# Designing a minibinder against ribosomal protein uS15

How does a small protein grip a surface where arginines and lysines lie among nonpolar side chains? Charged groups need water or a polar partner, whereas nonpolar groups favor burial, and a binder has to accommodate both at close quarters. The target here is small ribosomal subunit protein uS15 from Ehrlichia ruminantium.

Target sequence: MSVTPERKSELISEYCLKKGDTGSSFVQCAILSERIRNLTEHLKIHKKDFHCRRGLMVLVCRRRNELQYIRRKYGNDRYLALVKQLGIRDVFH

Starting minibinder, 94 residues: GYSFSEVEEIIAEIEVEVLVKNGYKELNKRVDFVLEEVGKLPDGSTKFKLEIEFKEPIRESFKKELKEAKKELVEKYGLEEILEEEIERVLENQ

The predicted pose of the binder on its target:
């Protein structure tokens, strides 16, 4: 499931590190989380869509990698703040 | 406990943990991870157990790896561990 250009702009504005930041790990985690949400909503109805299930696993893996990078580079406190802001689980506790 | 809206994401998280830890590609072609409702917690959330369903014959060494991974995942995600009792009952019914 894709993210609309309008929604993507909202996420960039909310999660950017500085003005003009459109691709930082924080922005990427926000966009990935939105895509994950869209896929999980689809799968609640279409449980046998195995292509979509594989895509969900790929996105979750990508988000995990970005979170690991953020935790390593910016520290655990900044990572936890992002996790809370995104409303997702702490995956490294 | 979890809501039903979280189930699909938690299953994907479990799949990723197994892939990362064991490096097993094409996992979802051979194995399904299933969360089954087993009850309610006092806070109103749902308690789930983790089941591993094998879609194809797999090596016994890989089955052992999955069973060990299941123990860790059950604890990490706060899932119910009833594997030994359920396995014994299934075997007795054969």
């Amino acid at each position: 499931m894709s993210v609309t250009p309008e929604r993507k702009s909202e996420l960039i504005s909310e999660y950017c590190l500085k003005k003009g930041d459109t691709g930082s790990s924080f922005v990427q985690c926000a966009i990935l989380s939105e895509r994950i949400r869209n896929l999980t909503e689809h799968l609640k109805i279409h449980k046998k869509d195995f292509h979509c299930r594989r895509g969900l696993m790929v996105l979750v893996c990508r988000r995990r990698n970005e979170l690991q990078y953020i935790r390593r580079k910016y520290g655990n406190d900044r990572y936890l703040a992002l996790v809370k802001q995104l409303g997702i689980r702490d995956v490294f506790h | 406990g979890y809501s039903f809206s979280e189930v699909e994401e938690i299953i994907a998280e479990i799949e990723v943990e197994v892939l990362v830890k064991n490096g097993y590609k094409e996992l979802n072609k051979r194995v399904d991870f299933v969360l089954e409702e087993v009850g309610k917690l006092p806070d109103g959330s749902t308690k789930f157990k983790l089941e591993i369903e094998f879609k194809e014959p797999i090596r016994e060494s890989f089955k052992k790896e999955l069973k060990e991974a299941k123990k860790e995942l059950v604890e990490k995600y706060g899932l119910e561990e009833i594997l030994e009792e359920e396995i014994e009952r299934v075997l007795e019914n054969q």

All structures and binding changes described here are computed, and none is measured at the bench. Each mutant is built on the running best, initially the starting design, and compared with it. Replacements are always in the binder, and the residues they contact are the target's.

## 1. Glu8→Met

Problem: Glu8, in the binder's first helix, rests against target Thr40 and Leu43 and forms a salt bridge with Arg53. What does methionine do here?

Solution: It is predicted to impair binding, and no reliable bound structure emerges. Methionine offers nonpolar surface, but that probably cannot make up for the missing charge pair.

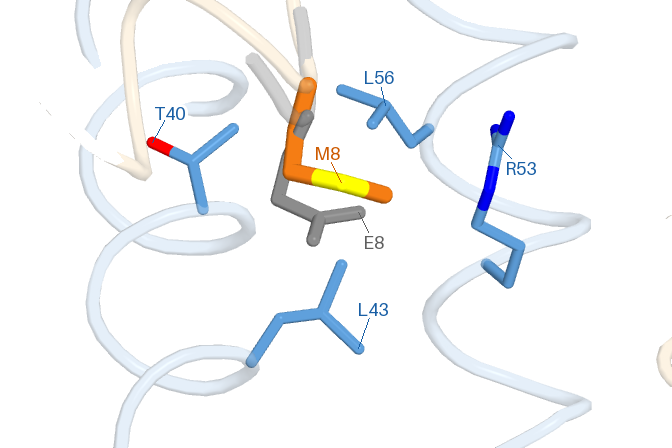
Glu8→Met, with the old side chain gray, the new one orange, and target Thr40, Leu43, Arg53 and Leu56 blue. The close-ups each come from a single predicted structure, whose polar contacts are dashed; the text counts only contacts that most of the models share.

## 2. Tyr2→Leu

Problem: Tyr2, in a binder loop, lies against target Arg89 and hydrogen-bonds to it. How does leucine compare?

Solution: The mutant underperforms in silico, and its placement is uncertain. Leucine has neither a flat ring nor a hydroxyl, and either may matter beside arginine.

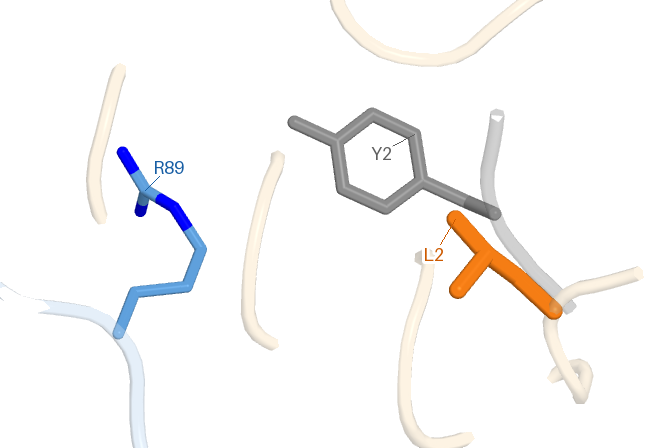
Tyr2→Leu with target Arg89.

## 3. Glu9→Gly

Problem: Glu9, in the first helix, touches target Ile36 and pairs with Arg63. What follows when glycine takes its place?

Solution: The replacement is expected to reduce affinity, and the complex cannot be modelled with confidence. Glycine removes the charge and may also loosen the helix.

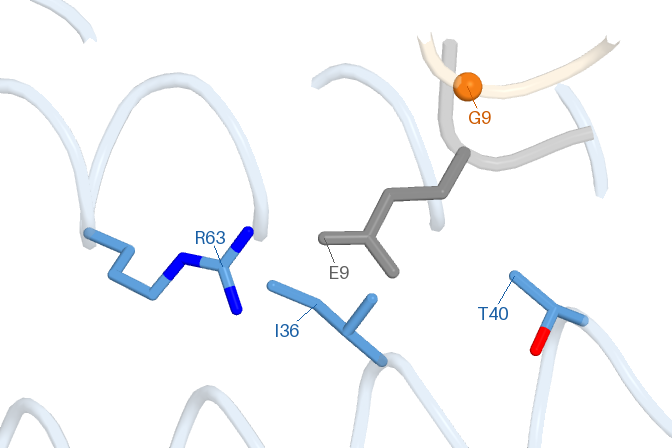
Glu9→Gly laid onto the earlier pose, with target Ile36, Thr40 and Arg63.

## 4. Lys76→Glu

Problem: Lys76, in the second helix, only grazes target Arg89, Val91 and His93. What does reversing its charge do?

Solution: It gives a poorer predicted binder with no dependable docking. An acid near arginine looks attractive on paper, and the sparse contacts do not explain the result.

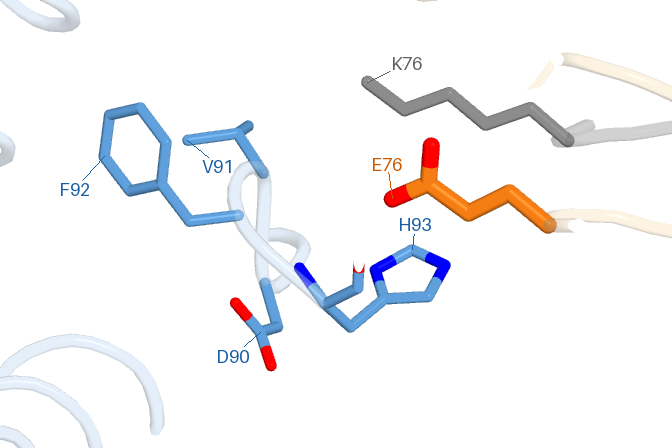
Lys76→Glu laid onto the earlier pose, with target Asp90, Val91, Phe92 and His93.

## 5. Ser5→Gln

Problem: Ser5, early in the first helix, brushes target Lys44. How does the longer glutamine fare?

Solution: It underperforms in silico, leaving the binding arrangement unclear. A small polar side chain may fit this spot more easily.

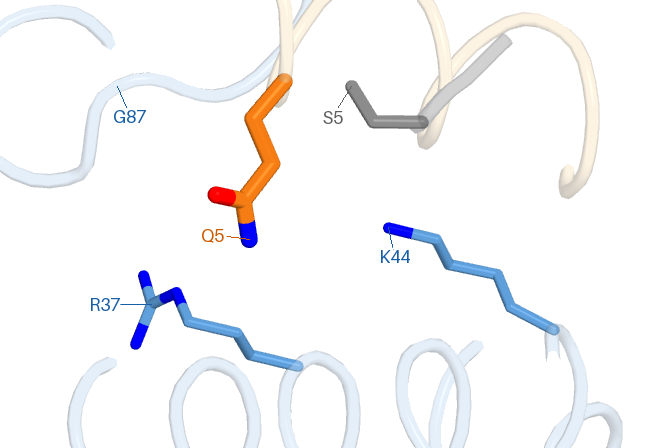
Ser5→Gln overlaid on the earlier pose, with target Arg37, Lys44 and Gly87.

## 6. Tyr2→Glu/Glu13→Gln

Problem: Target Arg89 meets binder Tyr2 through packing and a hydrogen bond, and first-helix Glu13 through a salt bridge. What if the former turns acidic and the latter neutral?

Solution: Together they are predicted to impair binding, and no trustworthy complex results. Disturbing these partners of Arg89 is a plausible cause, though their shares cannot be separated.

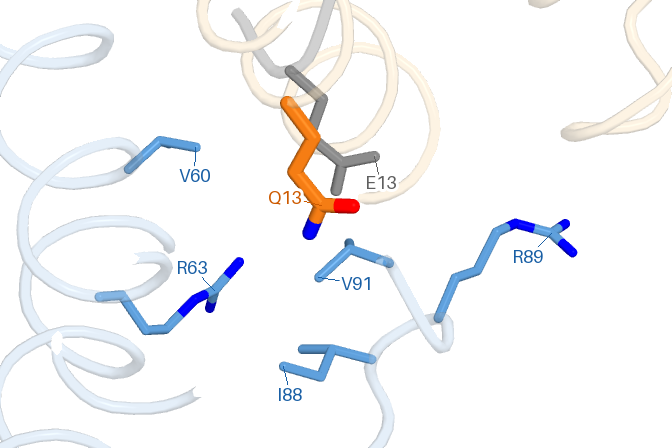
Glu13→Gln with target Val60, Arg63, Ile88, Arg89 and Val91.

## 7. Asn28→Tyr/Lys76→Thr

Problem: Loop residue Asn28 scarcely reaches target Arg54, while Lys76 skims Arg89, Val91 and His93. What comes of changing both peripheral positions?

Solution: This mutant is a poorer predicted binder. Its position on the target is unresolved, and such faint original contacts offer no explanation.

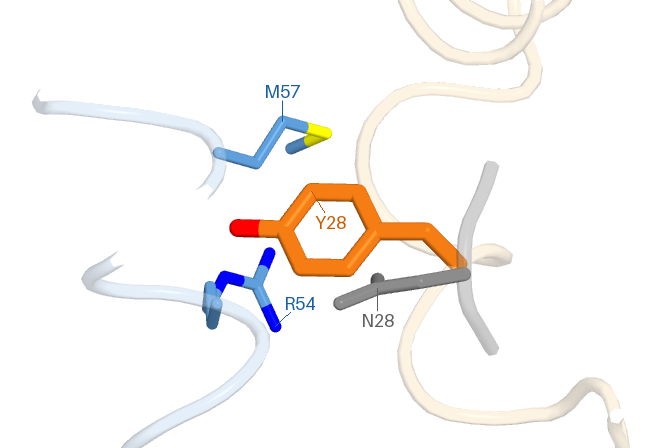
Asn28→Tyr overlaid on the earlier pose, with target Arg54 and Met57.

## 8. Glu17→Gly

Problem: Glu17, in the first helix, forms a salt bridge with target Arg64. What is the effect of glycine?

Solution: Affinity is expected to fall, and the binder has no reliable placement. As at position 9, lost charge and a more flexible helix could both contribute.

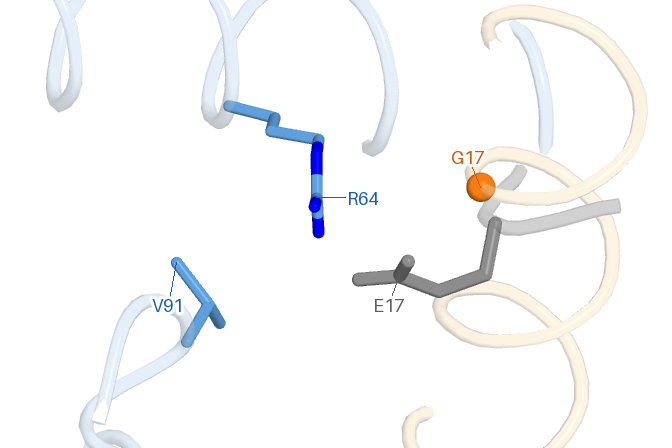
Glu17→Gly with target Arg64 and Val91.

## 9. Asn28→Trp

Problem: Asn28 makes only glancing contact with target Arg54. What does a large aromatic ring do in this loop?

Solution: Tryptophan underperforms in silico in this background. Without a credible bound structure, the cause remains open.

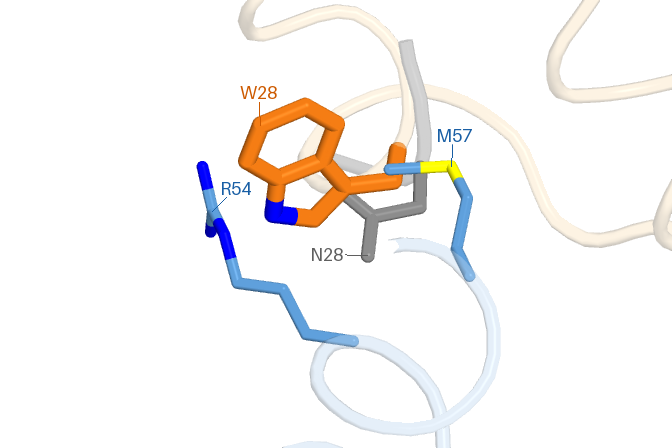
Asn28→Trp laid onto the earlier pose, with target Arg54 and Met57.

## 10. Glu8→Met/Glu9→Asp

Problem: Glu8 meets target Thr40, Leu43 and Arg53, and Glu9 meets Ile36 and Arg63. What if one acid becomes nonpolar and the other shorter?

Solution: The pair is expected to reduce affinity, with the docking again uncertain. Glu8→Met is already unfavorable alone, so this says little about aspartate.

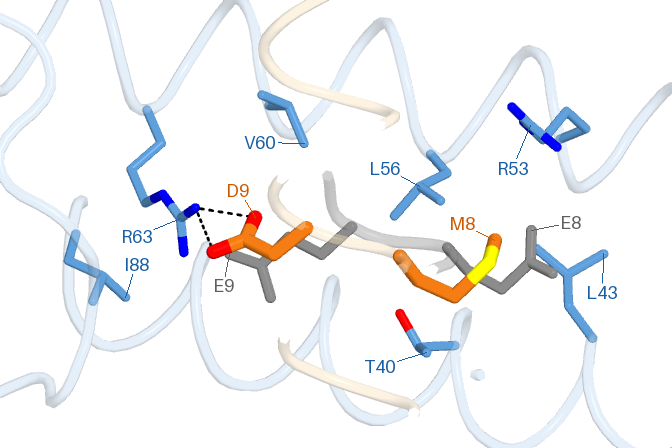
Glu8→Met/Glu9→Asp with target residues including Thr40, Leu43, Arg53 and Arg63.

## 11. Ala12→Asp/Asn28→Ile

Problem: Ala12, in the first helix, sits against target Leu56, and Asn28 just reaches Arg54. How do aspartate and isoleucine compare?

Solution: They make a poorer predicted binder with no well-defined complex, so the starting design remains the running best. A charge pressed against leucine is probably costly, although Ile28 may also contribute.

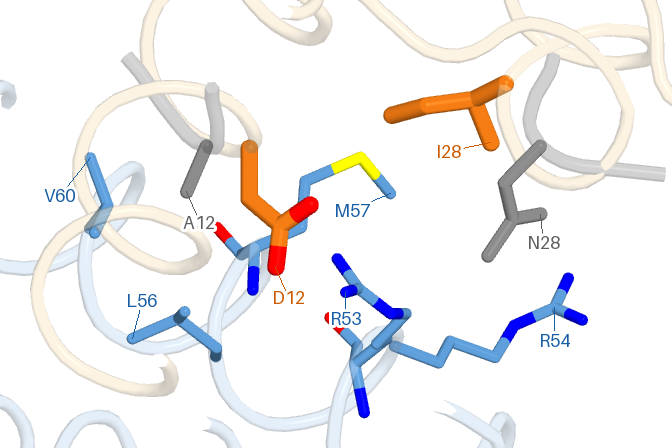
Ala12→Asp/Asn28→Ile overlaid on the earlier pose, with target Arg53, Arg54, Leu56, Met57 and Val60.

## 12. Glu15→Phe

Problem: Glu15, in the first helix, lies against target Met57. What happens when phenylalanine replaces it?

Solution: The mutant is a far better predicted binder and becomes the running best. Phe15 still touches Met57, whose nonpolar, sulfur-containing side chain probably suits a ring better than a carboxylate. Unlike the acids replaced earlier, Glu15 has no salt bridge with the target to lose.

Contacts also appear elsewhere: binder Phe4 meets target Leu43, binder Glu8 reaches target Leu56, and binder Phe33 makes a backbone hydrogen bond with target Arg53. This suggests that the whole binder settles more closely.

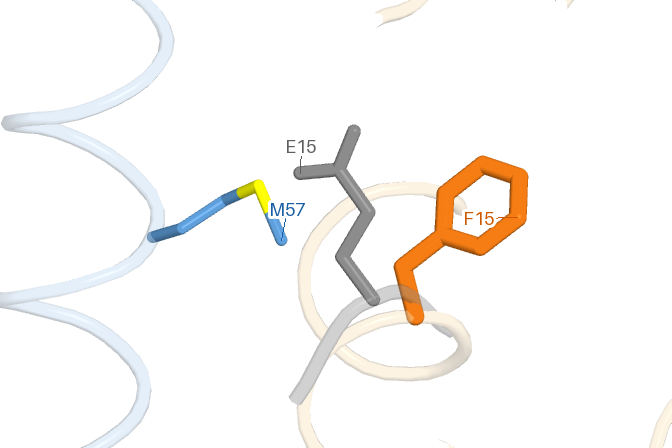
Glu15→Phe with target Met57.

## 13. Leu27→Pro

Problem: In the running best, loop residue Leu27 leans on target Met57 and Cys61. What does proline bring?

Solution: It is predicted to improve binding and is carried forward. Pro27 itself hardly touches those residues, but binder Ile14, Asn28 and Ile87 now contact target Arg89, Val58 and Phe50, respectively. Binder Glu8 leaves target Leu56, and binder Glu13 gives up its salt bridge with target Arg89.

Proline restricts the backbone and may set the loop in a shape that benefits other positions. A replacement can thus matter well beyond its own contacts.

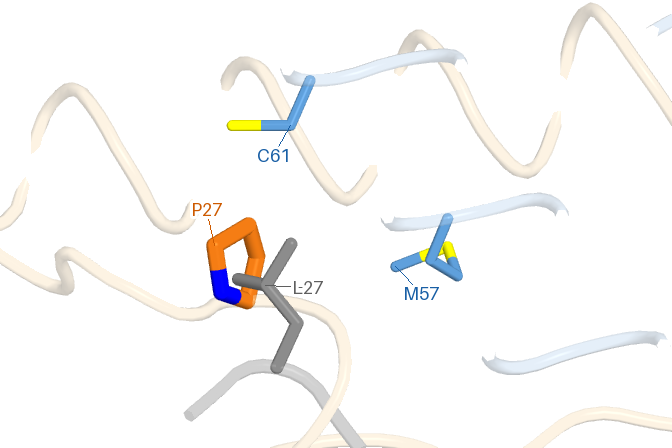
Leu27→Pro with target Met57 and Cys61.

## 14. Ile10→Gln

Problem: Ile10, in the first helix, has only marginal contact with target Arg89. How does a polar glutamine fare?

Solution: It underperforms in silico. Gln10 does settle against that arginine, but binder Ile87 loses target Phe50. That loss may outweigh both the new contact and the easing of a like-charge approach between the binder's own Arg89 and target Arg54.

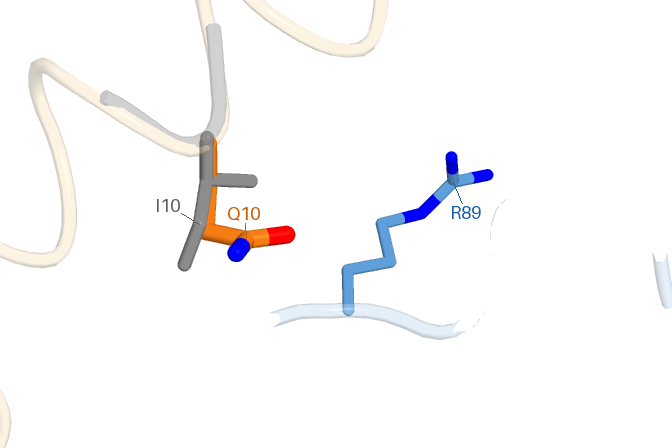
Ile10→Gln with target Arg89.

## 15. Glu17→Arg/Phe33→Trp

Problem: Glu17 now rests on target Arg64 and pairs with target Arg89. Phe33, in the binder's first strand, lies against target Arg53 and shares a backbone hydrogen bond with it. What do a reversed charge and a larger ring do together?

Solution: They are expected to reduce affinity. Trp33 keeps the Arg53 contacts and adds Met57, while Arg17 still touches Arg64 but has no salt bridge. Target Arg89 trades binder Ile14 for Tyr77, and target Phe50 loses binder Ile87 and Arg89. A positive charge among arginines is a likely liability, but neither replacement is tested alone.

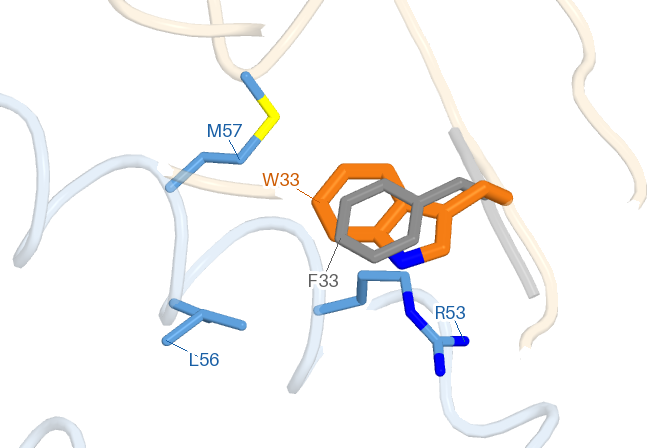
Phe33→Trp with target Arg53, Leu56 and Met57.

## 16. Glu13→Trp/Phe33→Tyr

Problem: Glu13 now touches target Val60 and pairs with Arg63, while Phe33 engages Arg53. What follows from tryptophan and tyrosine at these positions?

Solution: The combination is predicted to impair binding. Trp13 spreads over target Val60, Ile88, Arg89 and Val91, and Tyr33 retains Arg53 and adds Met57. Binder Glu8 also regains target Leu56.

However, position 13 no longer pairs with Arg63, and target Arg89 loses its salt bridges to binder Glu72 and Glu17, the latter switching to target Arg64. The added packing may not repay the disrupted charge pairing, though either replacement could be responsible.

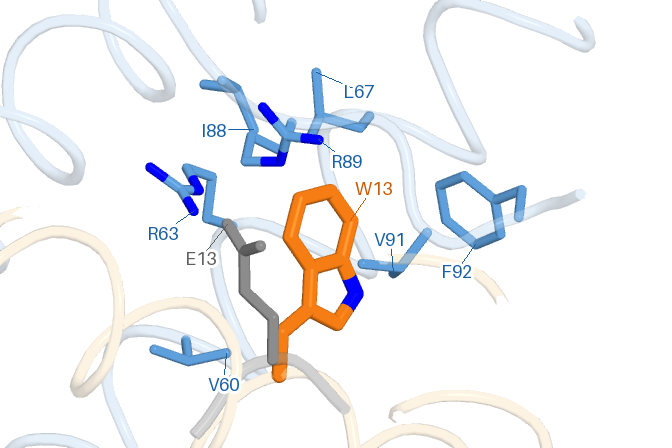
Glu13→Trp with target residues including Val60, Arg63, Ile88, Arg89 and Val91.

## 17. Val16→Ile/Asn28→Trp

Problem: Val16, in the first helix, covers target Met57, Val60 and Cys61, and Asn28 now lies against Arg54 and Val58. What happens when both side chains grow?

Solution: The mutant outperforms the running best in silico and takes its place. Ile16 keeps the same partners, and Trp28 lies across target Met57, Val58 and Cys61. Binder Arg89 also ceases to crowd the like charge of target Arg54.

Fuller burial of the nonpolar patch is the likely benefit. Recall that Asn28→Trp alone is unfavorable in the starting design. Its effect may depend on Phe15, Pro27 or Ile16, or Ile16 may supply the gain itself.

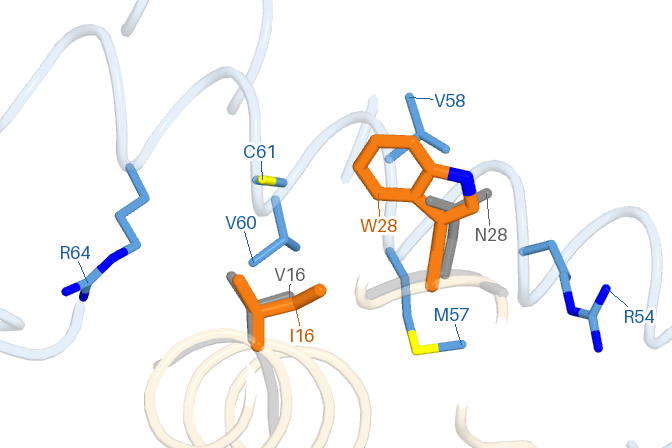
Val16→Ile/Asn28→Trp with target Arg54, Met57, Val58, Val60, Cys61 and Arg64.

## 18. Phe4→Asp

Problem: Phe4, at the start of the first helix, rests on target Leu43 and Lys44. How does an acid fare beside this pair?

Solution: It yields a far poorer predicted binder. Asp4 touches Lys44 without forming a salt bridge and no longer reaches Leu43. Binder Ser5 loses its hydrogen bond to target Thr40, and binder Glu8 and Val34 lose target Leu43 and Lys48, respectively. The ring probably anchors this end of the interface.

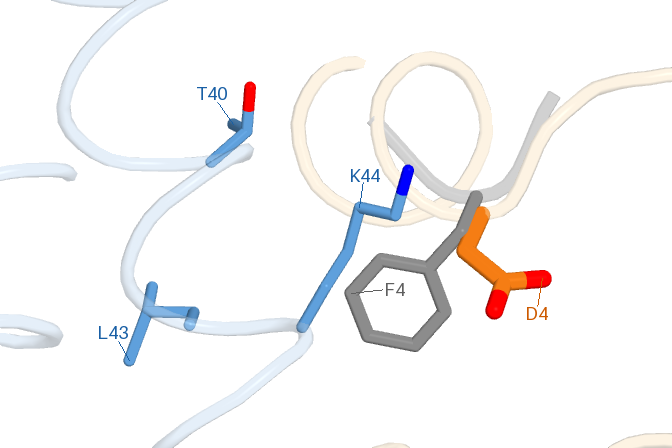
Phe4→Asp with target Thr40, Leu43 and Lys44.

## What this target wants

The overall best is mutant 17, which carries Glu15→Phe/Val16→Ile/Leu27→Pro/Asn28→Trp. It is a far better predicted binder than the start, and its interface is modelled with confidence.

Final sequence: GYSFSEVEEIIAEIFIEVLVKNGYKEPWKRVDFVLEEVGKLPDGSTKFKLEIEFKEPIRESFKKELKEAKKELVEKYGLEEILEEEIERVLENQ

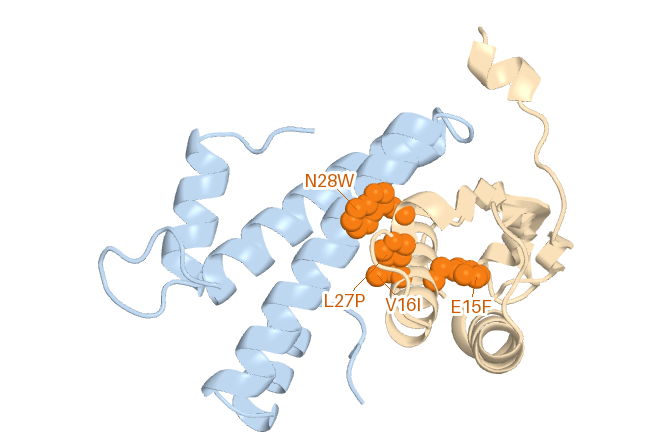
The whole final complex, with the target pale blue, the binder pale orange and side chains that differ from the start as orange spheres.

The predictions favor nonpolar cover for target Leu56, Met57, Val58, Val60 and Cys61, supplied by binder Ala12, Ile16 and, in this background, Trp28. They also favor phenylalanine at position 15 and proline at 27. Neither is among the main final contacts, so both may act partly by positioning other residues.

Around that patch, they favor glutamates facing target arginines: binder Glu8 with Arg53, Glu9 with Arg37 and Arg63, Glu13 with Arg63, and Glu17 and Glu72 with Arg89. At the edges, the binder's aromatic Phe4 covers target Leu43, and its small Ser5 hydrogen-bonds to target Thr40 and Glu41. Binder Phe33 holds target Arg53 through a backbone hydrogen bond, while binder Asp32, Val34, Ile87 and Arg89 surround target Phe50.

The predictions argue against removing paired acids, putting glycine in their place in the first helix, or setting a carboxylate against nonpolar surface, above all at positions 4 and 15. They also caution against accepting a new local contact without checking what is lost elsewhere.